Substitutions in a minibinder for a Dracunculus medinensis protein

The target is the selenoprotein P N-terminal domain-containing protein of Dracunculus medinensis.

Target sequence: MCTHSTDWSLDNRNIMHESRGYILLIAFMPVHCNFCQNQLKKLQVTTQIFREIRVVIIVAMDENPRTINYYQQEFPELTIIKDSTADRVWEKHGATPHDHFIYDRCGRLSIIIRHPRSDMSNYEDTIKSLKSALNYARCGWCQYDPQPSFRSLPVNYFLSNSILELENSR

Starting binder: NDDDDDEDRAELIRMFKLFIKLAMDDDDEDISADDLFERFLRLFDLDPSRVPVEEFRDEFRRLLAEHRRR

Modelled complex:
């Protein structure tokens, strides 16, 4: 799609602006169900695997704020925010439950992964799309992208010359 | 050098643990360690001809068994 997100904010935060320089995943989902909690666990682990991504959970406006606070404490590496009638972020995105919207480092929409393909227990679509967004300028080069000649991923960086040196020393 | 090897091994173990958390649900007990390890290699584009694959597989099996006992 490669269009910039529409102008929106939540709780006086401009998430798209704050996320410049990061690959941004917005997940539109509830938080209080077994499937939901499992998805939140996998999304948090994803931020620990790939340090250059940011994950924001936007919960429907009728969700109980105490529930949101509880899961925000449970998943401190995620940002969990409730939608509002003023902002209508779900509506502006045309989102349905468990959709994953992935934005590049300049806030351009790279890909949308709809349920059921967004189910991270059964599909690798989200992880592969995040990895692709980290490594390739699908929407053209962005000023926050790494130099074109540098394509390291966090995993490749961590599995670097030491692993290869162990094999060679045998 | 030796300090770099220790840090890289620690990062490998960390990535194995994170991948196990990513790939497994709380009540999932039937996925084989070898299948999960092959998924790790594919997902992260690791070339098995360039790494000590049997040592990595053995370490991954140990970490998965440790995870399942929790």
């Amino acid at each position: 799609m490669c269009t910039h997100s529409t102008d929106w904010s939540l709780d006086n935060r401009n998430i798209m602006h704050e996320s410049r320089g990061y690959i941004l995943l917005i997940a539109f989902m509830p938080v209080h169900c077994n499937f939901c909690q499992n998805q939140l666990k996998k999304l948090q682990v994803t931020t620990q695997i790939f340090r250059e991504i940011r994950v924001v959970i936007i919960v429907a406006m009728d969700e109980n704020p105490r529930t949101i606070n509880y899961y925000q404490q449970e998943f401190p590496e995620l940002t969990i925010i409730k939608d509002s009638t003023a902002d209508r972020v779900w509506e502006k995105h045309g989102a349905t439950p468990h959709d994953h919207f992935i934005y590049d480092r300049c806030g351009r929409l790279s890909i949308i992964i709809r349920h059921p393909r967004s189910d991270m227990s059964n599909y690798e679509d989200t992880i592969k799309s995040l990895k692709s967004a980290l490594n390739y300028a699908r929407c053209g080069w962005c000023q926050y992208d790494p130099q074109p000649s540098f394509r390291s991923l966090p995993v490749n960086y961590f599995l670097s010359n030491s692993i290869l040196e162990l094999e060679n020393s045998r | 050098n030796d300090d770099d090897d220790d840090e890289d091994r620690a990062e490998l173990i960390r990535m194995f643990k994170l991948f196990i958390k990513l790939a497994m649900d709380d009540d999932d007990e039937d996925i084989s360690a070898d299948d999960l390890f092959e998924r790790f290699l594919r997902l992260f584009d690791l070339d098995p001809s360039r790494v000590p694959v049997e040592e990595f597989r053995d370490e991954f099996r140990r970490l998965l068994a440790e995870h399942r006992r929790r």

Every structure and outcome here is a computed prediction, untested by experiment.

Round 1. Problem: Binder Val51 rests against target Ile163, binder Ser49 grazes target Glu167, and binder Asp5 has no lasting contact. How do D5S, S49R and V51I change predicted binding? Solution: They leave it about as is. None of the new side chains holds on to the target, which suggests that the contacts given up matter little. The starting design remains the baseline.

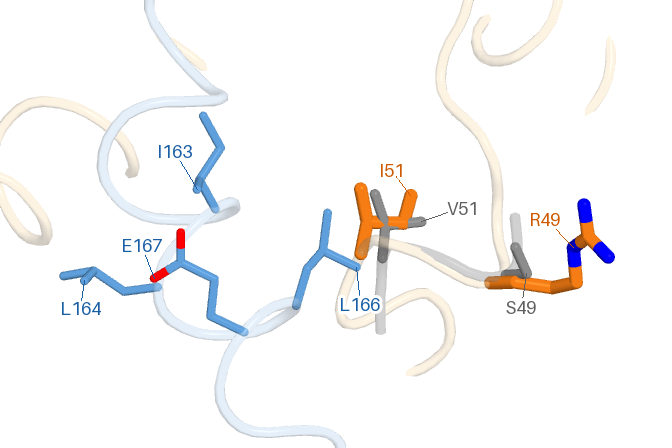
V51I and S49R near target Ile163, Leu164 and Glu167, with old side chains gray, new ones orange and target residues blue. Only one of the repeated predictions is pictured each time, with dashes for its possible hydrogen bonds; a bond that most other predictions lack is treated as absent in the text.

Round 2. Problem: Binder Leu18 nestles against target Val45, Gln48 and Ile49, while the binder's loop residues Leu46 and Arg50 brush target Leu159 and lean on target Leu164, respectively. Are L18M, L46N and R50Q predicted to strengthen or weaken binding? Solution: To weaken it greatly, and the baseline stands. No reliable complex emerges. Flexible methionine may fit the largely nonpolar patch less well than leucine, though either loop substitution could contribute.

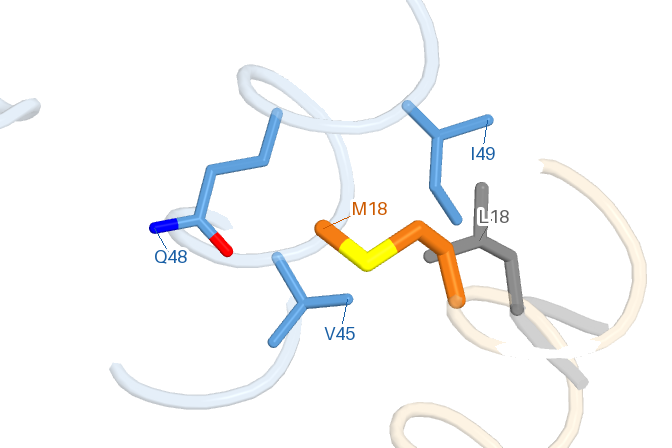
L18M beside target Val45, Gln48 and Ile49.

Round 3. Problem: Binder Met15 lies against target Ile49 and Val155. Binder Asp25 hydrogen-bonds to target Asn38 and Ser121 and forms a salt bridge with target Lys42. Binder Leu43 meets target Ile127 and makes a backbone hydrogen bond to target Lys131. Is binding impaired by M15V, D25V and L43V? Solution: Not at all; predicted binding is enhanced, and this becomes the baseline. The binder shifts, and its Val15 has no stable partner. Its Val25 sits against target Asn38, Lys41 and Lys42, and its Val43 against target Glu124 and Ile127, while its Glu11 gains a salt bridge to target Arg51. Lysine and glutamate have nonpolar stems, which may suit valine, but the credit belongs to the whole set.

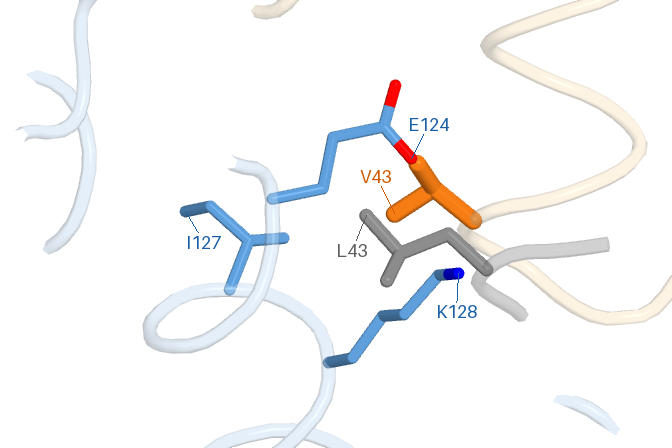
L43V beside target Glu124, Ile127 and Lys128.

Round 4. Problem: Binder Val25 covers target Asn38, Lys41 and Lys42, whereas binder Val51 and Leu64 have no regular partners. Are V25D, V51I and L64F likely to be harmful to binding? Solution: Yes, harm is predicted, so the baseline stays. In the binder, Asp25 fails to recover its original polar contacts, Ile51 only skims target Asn161, and Phe64 remains unengaged. The lost valine packing is a plausible cause: nearby lysines do not guarantee an aspartate a salt bridge.

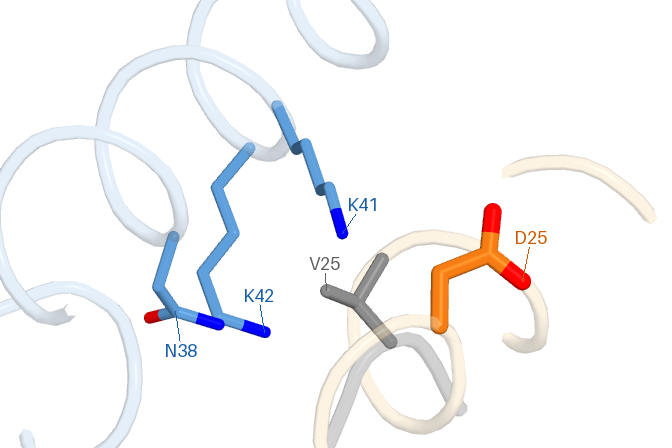
V25D beside target Asn38, Lys41 and Lys42.

Round 5. Problem: Binder Phe44 presses against target Phe50 and Lys131, binder Asp8 grazes target Ile163, and binder Val51 is unengaged. What do D8G, F44V and V51S do to predicted binding? Solution: They erode it and are dropped. Binder Val44 only brushes target Lys131, Val155 and Asn156, binder Gly8 skims target Phe158, and binder Ser51 finds no partner. Valine probably cannot fill the space the ring occupied, and glycine may also loosen the first helix.

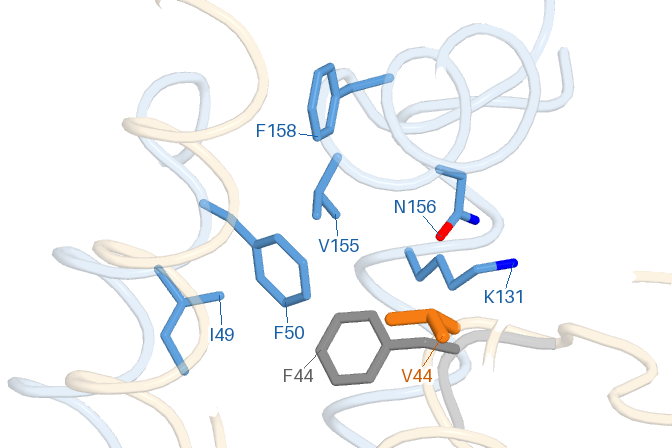
F44V among target Ile49, Phe50, Lys131, Val155 and Asn156.

Round 6. Problem: Binder Lys21 lies along target Val45, and binder Phe44 against target Phe50 and Lys131. Binder Arg42 pairs with target Glu124 but sits near the like charge of target Lys128. Do K21M, R42M and F44M strengthen or weaken binding? Solution: They are predicted to weaken it sharply, and the baseline holds. The binder's Met21 and Met44 keep the same partners, but its Met42 hardly reaches target Glu124. The pose moves, and binder Leu22 leaves target Ile127. Methionine may be a poor stand-in for a flat, rigid ring, though the cause is not isolated.

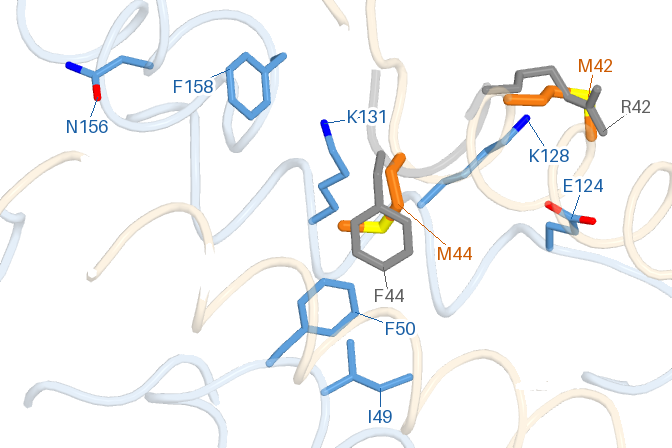
F44M and R42M near target Phe50, Glu124, Lys128 and Lys131.

Round 7. Problem: Binder Phe19 grazes target Ile49, and binder Arg50 and Glu55 make no lasting contact. Do F19L, R50K and E55D impair binding? Solution: Yes, predicted binding is impaired, and they are discarded. Binder Leu19 actually sits more firmly against target Ile49, while the other two remain unengaged. The contacts do not explain the loss.

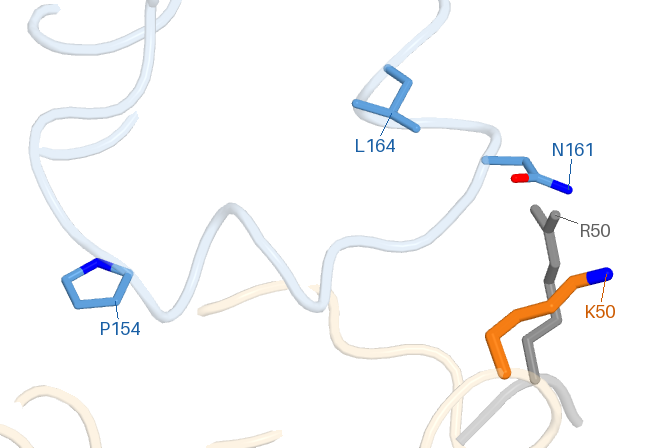
R50K near target Pro154, Asn161 and Leu164.

Round 8. Problem: Binder Glu11 forms a salt bridge with target Arg51, binder Leu18 meets target Val45, Gln48 and Ile49, and binder Asp4 is unengaged. Are D4M, E11R and L18I likely to harm binding? Solution: Yes, the predicted harm is severe, and the baseline stays. In a shifted pose, binder Arg11 trades the salt bridge for contact with target Val155, and binder Ile18 misses target Val45. Binder Arg14 also loses its hydrogen bonds to the backbone of target Gln48 and Ile49. Both the reversed charge and isoleucine's different branching are plausible causes.

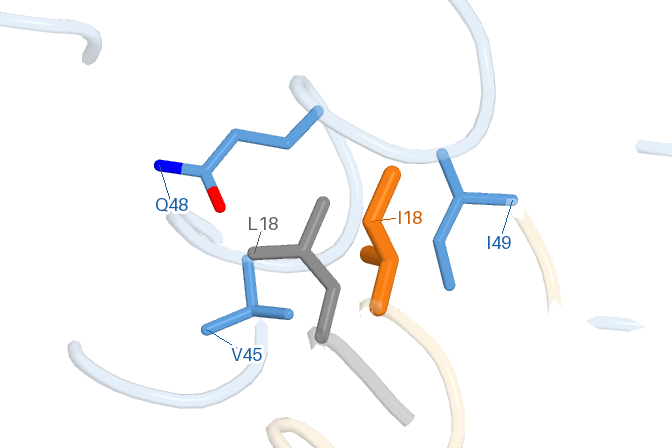
L18I beside target Val45, Gln48 and Ile49.

Round 9. Problem: Binder Leu18 occupies the patch of target Val45, Gln48 and Ile49, while binder Asp8 and Phe19 graze target Ile163 and Ile49, respectively. How do D8N, L18F and F19V alter predicted binding? Solution: They erode it badly and are set aside. Binder Phe18 spreads across target Val45, Thr46, Ile49, Phe50 and Ile127, but binder Val19 loses touch. The pose changes, breaking the salt bridge from binder Glu11 to target Arg51. The ring may gain its extra contacts by pushing the helix out of place.

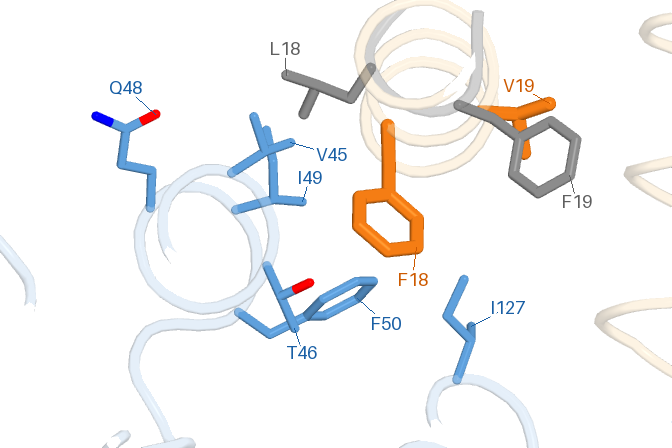
L18F and F19V among target Val45, Thr46, Ile49, Phe50 and Ile127.

Round 10. Problem: Binder Leu18 and Lys21 share target Val45, with the leucine also reaching target Gln48 and Ile49; binder Arg50 is unengaged. Are L18T, K21Y and R50E predicted to strengthen or weaken binding? Solution: To weaken it drastically, so the baseline remains. The binder finds no convincing placement. Short, polar threonine probably covers the patch poorly, and bulky tyrosine could crowd the next helical turn.

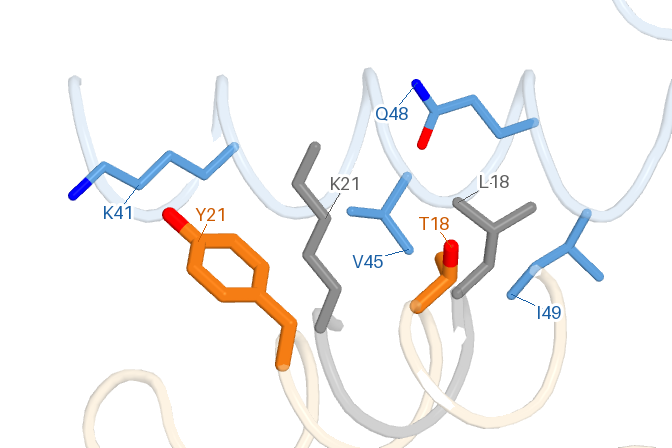
L18T and K21Y near target Lys41, Val45, Gln48 and Ile49.

Round 11. Problem: Binder Val25 lies against target Asn38, Lys41 and Lys42, binder Arg39 both leans on and pairs with target Glu124, and binder Val15 lacks a stable partner. Is binding impaired by V15R, V25A and R39E? Solution: Yes, heavily so in the prediction, and none is kept. The binder shifts: its Arg15 skims target Ile49 and Phe50, its Ala25 scarcely reaches target Asn38 and Lys41, and its Glu39 disengages. Likely costs include thinner packing, a charge beside nonpolar residues, and repulsion from target Glu124.

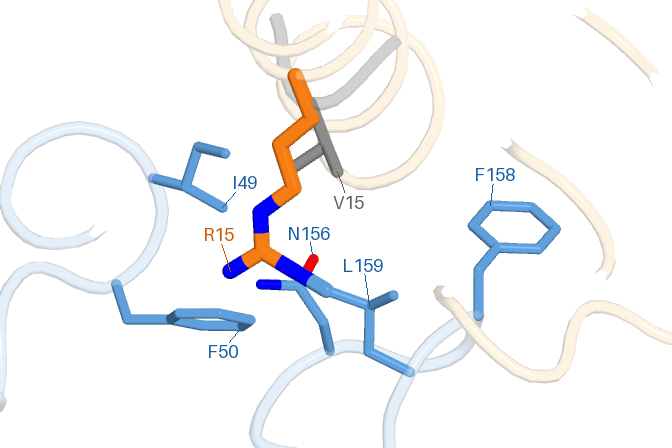
V15R near target Ile49, Phe50, Phe158 and Leu159.

Round 12. Problem: Binder Leu18 touches target Val45, Gln48 and Ile49, binder Arg42 pairs with target Glu124 near target Lys128, and binder Arg50 is unengaged. Are L18V, R42Y and R50Y likely to be harmful? Solution: Yes, predicted binding falls, and the baseline stands. With the pose shifted, binder Tyr42 lies against target Glu124 and Lys128, binder Tyr50 grazes target Ile163, and binder Asp45 gains a salt bridge to target Lys128. However, binder Val18 misses target Val45, as isoleucine did, which may outweigh these gains.

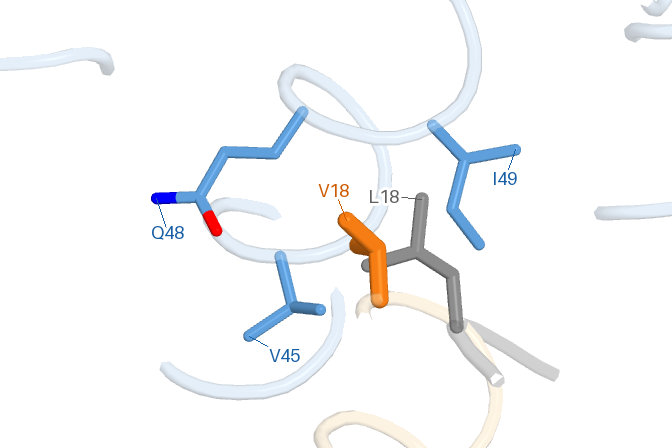
L18V beside target Val45, Gln48 and Ile49.

Round 13. Problem: Binder Phe19 brushes target Ile49, binder Leu46 rests against target Asn156 and Leu159, and binder Leu64 has no regular partner. How do F19Y, L46I and L64F change predicted binding? Solution: They boost it, and the variant becomes the baseline. Binder Tyr19 lightly touches target Ile49 and Glu124, while binder Ile46 and Phe64 have no lasting contacts. As the pose adjusts, binder Arg42 loses both its salt bridge to target Glu124 and its unfavorable closeness to target Lys128. These changes do not clearly explain the gain; better overall seating is one possibility.

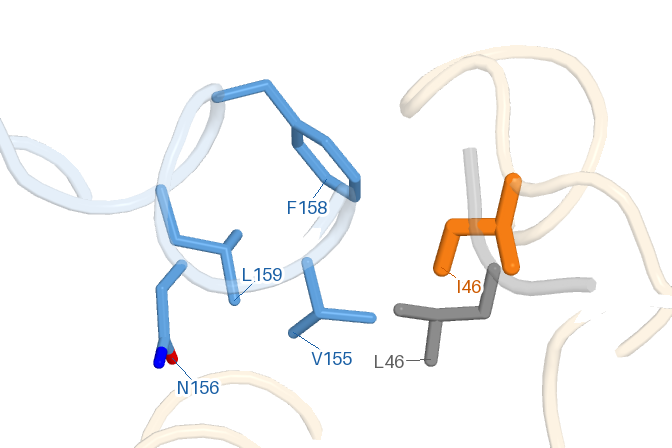
L46I near target Val155, Asn156, Phe158 and Leu159.

Round 14. Problem: Binder Ala23 grazes target Lys42, and binder Asp27 and Asp58 are unengaged. Do A23V, D27G and D58A strengthen or weaken binding? Solution: Neither; predicted binding stays about the same, as does the baseline. Binder Val23 still only brushes target Lys42, and the other two gain no partners, probably because all three lie outside the core of the interface.

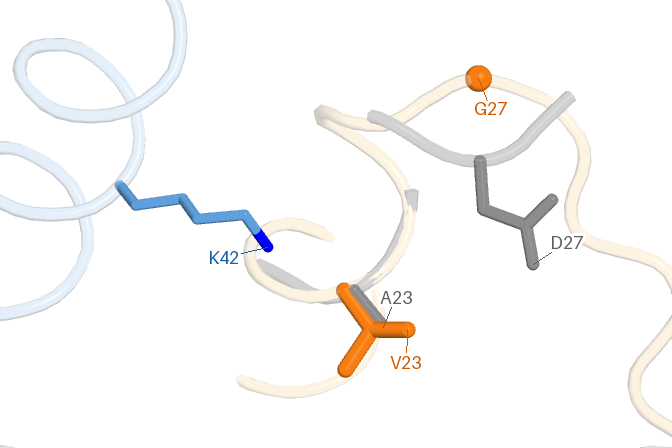
A23V and D27G near target Lys42.

Round 15. Problem: Binder Asp26 forms a salt bridge with target Lys42 and a hydrogen bond with target Ser121, while binder Phe16 and Glu29 make no lasting contact. Is binding impaired by F16G, D26G and E29I? Solution: No, predicted binding is preserved, though the baseline is not replaced. Binder Gly26 makes a backbone hydrogen bond to target Asn38. A shift brings binder Val15 onto target Phe158 and binder Leu22 onto target Ile49, perhaps offsetting the lost polar contacts.

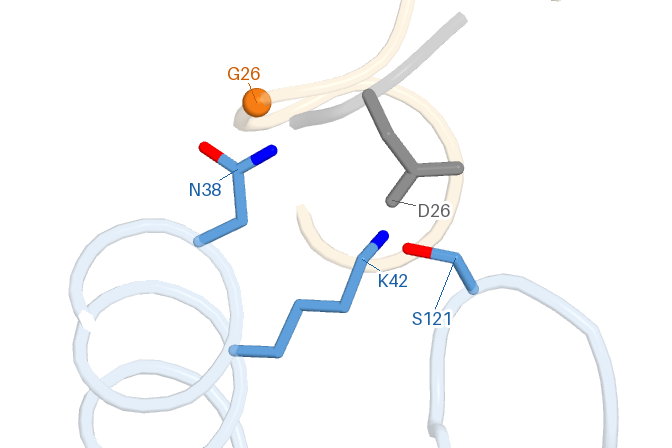
D26G beside target Asn38, Lys42 and Ser121.

Round 16. Problem: Binder Asp26 engages target Lys42 and Ser121, binder Arg39 pairs with target Glu124, and binder Ile46 is unengaged. Are D26W, R39F and I46V likely to harm binding? Solution: Yes, serious harm is predicted, and they are dropped. No trustworthy complex forms. Since glycine is tolerated at binder position 26, tryptophan's bulk or the loss of binder Arg39 is a likelier cause than the missing aspartate.

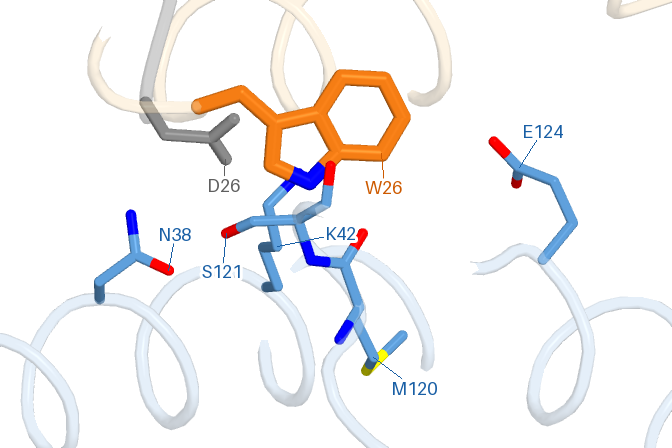
D26W, overlaid on the baseline pose, near target Asn38, Lys42 and Ser121.

Round 17. Problem: Binder Leu18 covers target Val45, Gln48 and Ile49; binder Tyr19 skims target Ile49 and Glu124; binder Val25 meets target Asn38, Lys41 and Lys42. What do L18A, Y19R and V25A do to predicted binding? Solution: They erode it severely, and the baseline holds. The binder's position becomes uncertain, probably because the alanines strip packing from both sites along the first helix.

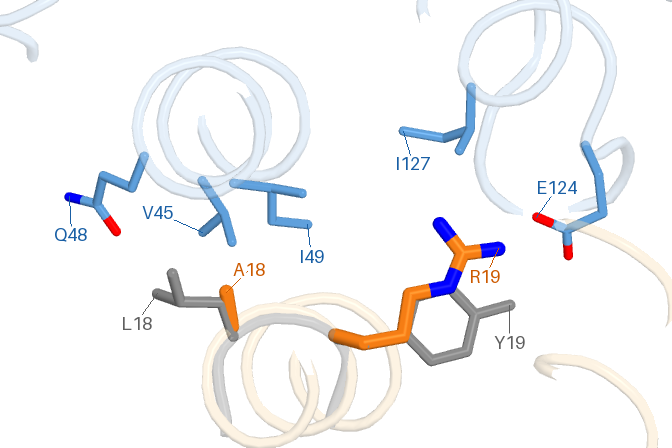
L18A and Y19R, overlaid on the baseline pose, near target Val45, Gln48, Ile49 and Glu124.

Round 18. Problem: Binder Leu22 nestles among target Lys42, Val45 and Ile127, and its backbone hydrogen-bonds to that lysine. Binder Glu11 pairs with target Arg51, and binder Ala23 grazes target Lys42. Are E11Q, L22H and A23Q predicted to strengthen or weaken binding? Solution: To weaken it greatly, so none is kept. No dependable pose appears. Polar histidine probably suits leucine's greasy niche poorly, and neutral glutamine cannot form the salt bridge.

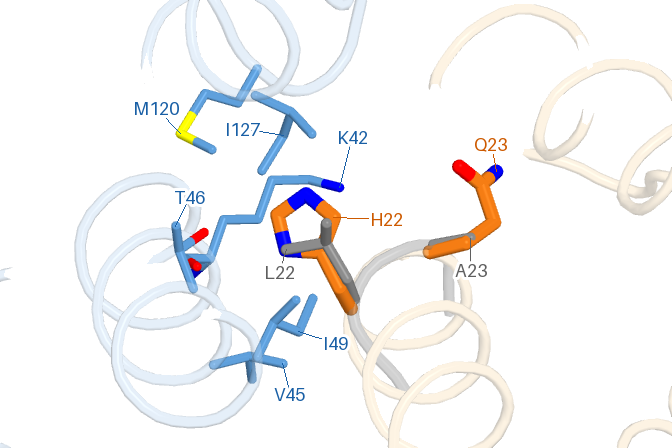
L22H and A23Q, overlaid on the baseline pose, near target Lys42, Val45 and Ile127.

Round 19. Problem: Binder Phe44 sits among target Ile49, Phe50, Ile127, Lys131 and Leu159. Binder Val25 covers target Asn38, Lys41 and Lys42, and binder Asp45 brushes target Lys131. Do V25D, F44Y and D45Y impair binding? Solution: Yes, the predicted loss is large, and the baseline stays. The binder has no credible placement. Tyrosine at position 44 may bury a hydroxyl in a mostly nonpolar pocket, and V25D also featured in the weaker variant of round 4.

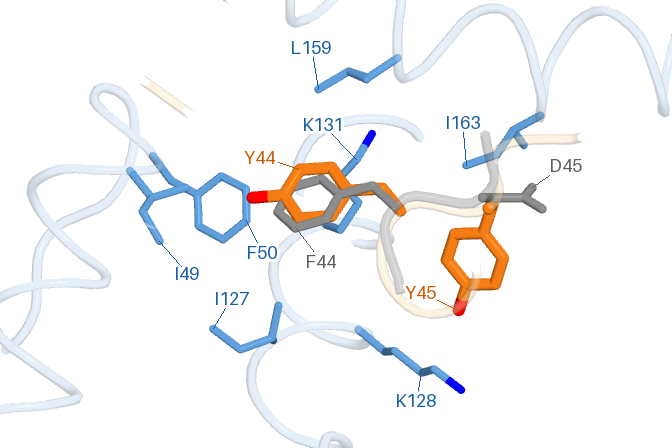
F44Y and D45Y near target Ile49, Phe50, Ile127, Lys131 and Leu159.

The best design, whose interface is confidently predicted, carries M15V, D25V and L43V from round 3 and F19Y, L46I and L64F from round 13.

Final binder: NDDDDDEDRAELIRVFKLYIKLAMVDDDEDISADDLFERFLRVFDIDPSRVPVEEFRDEFRRLFAEHRRR

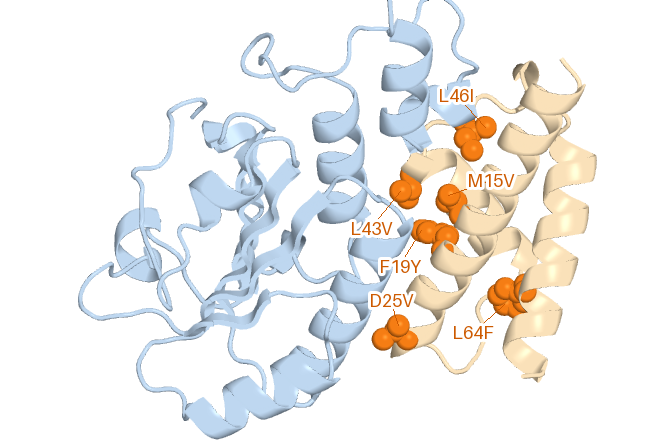
The final complex, with the target pale blue, the binder pale orange and side chains that differ from the start as orange spheres.

What does this target want from a binder? Substitutions always come in groups, so preferences at single positions are inferences. The predictions favor a nonpolar core: binder Leu18 against target Val45, Gln48 and Ile49, binder Leu22 against target Lys42, Val45 and Ile127, and binder Phe44 in the pocket lined by target Ile49, Phe50, Ile127 and Leu159. Every variant replacing one of these is predicted to bind less well. Compact valines suit binder position 25, against target Asn38, Lys41 and Lys42, and position 43, against target Glu124, Ile127 and Lys128.

Around that core, the predictions favor binder Glu11 opposite target Arg51, binder Arg39 opposite target Glu124, and binder Arg14 bonded to the backbone of target Gln48 and Ile49. The salt bridges of binder Asp26 and Arg42 appear dispensable. They argue against shrinking, enlarging or adding polarity to the core residues, reversing the charges at binder positions 11 and 39, and placing aspartate or alanine at position 25 or tryptophan at 26.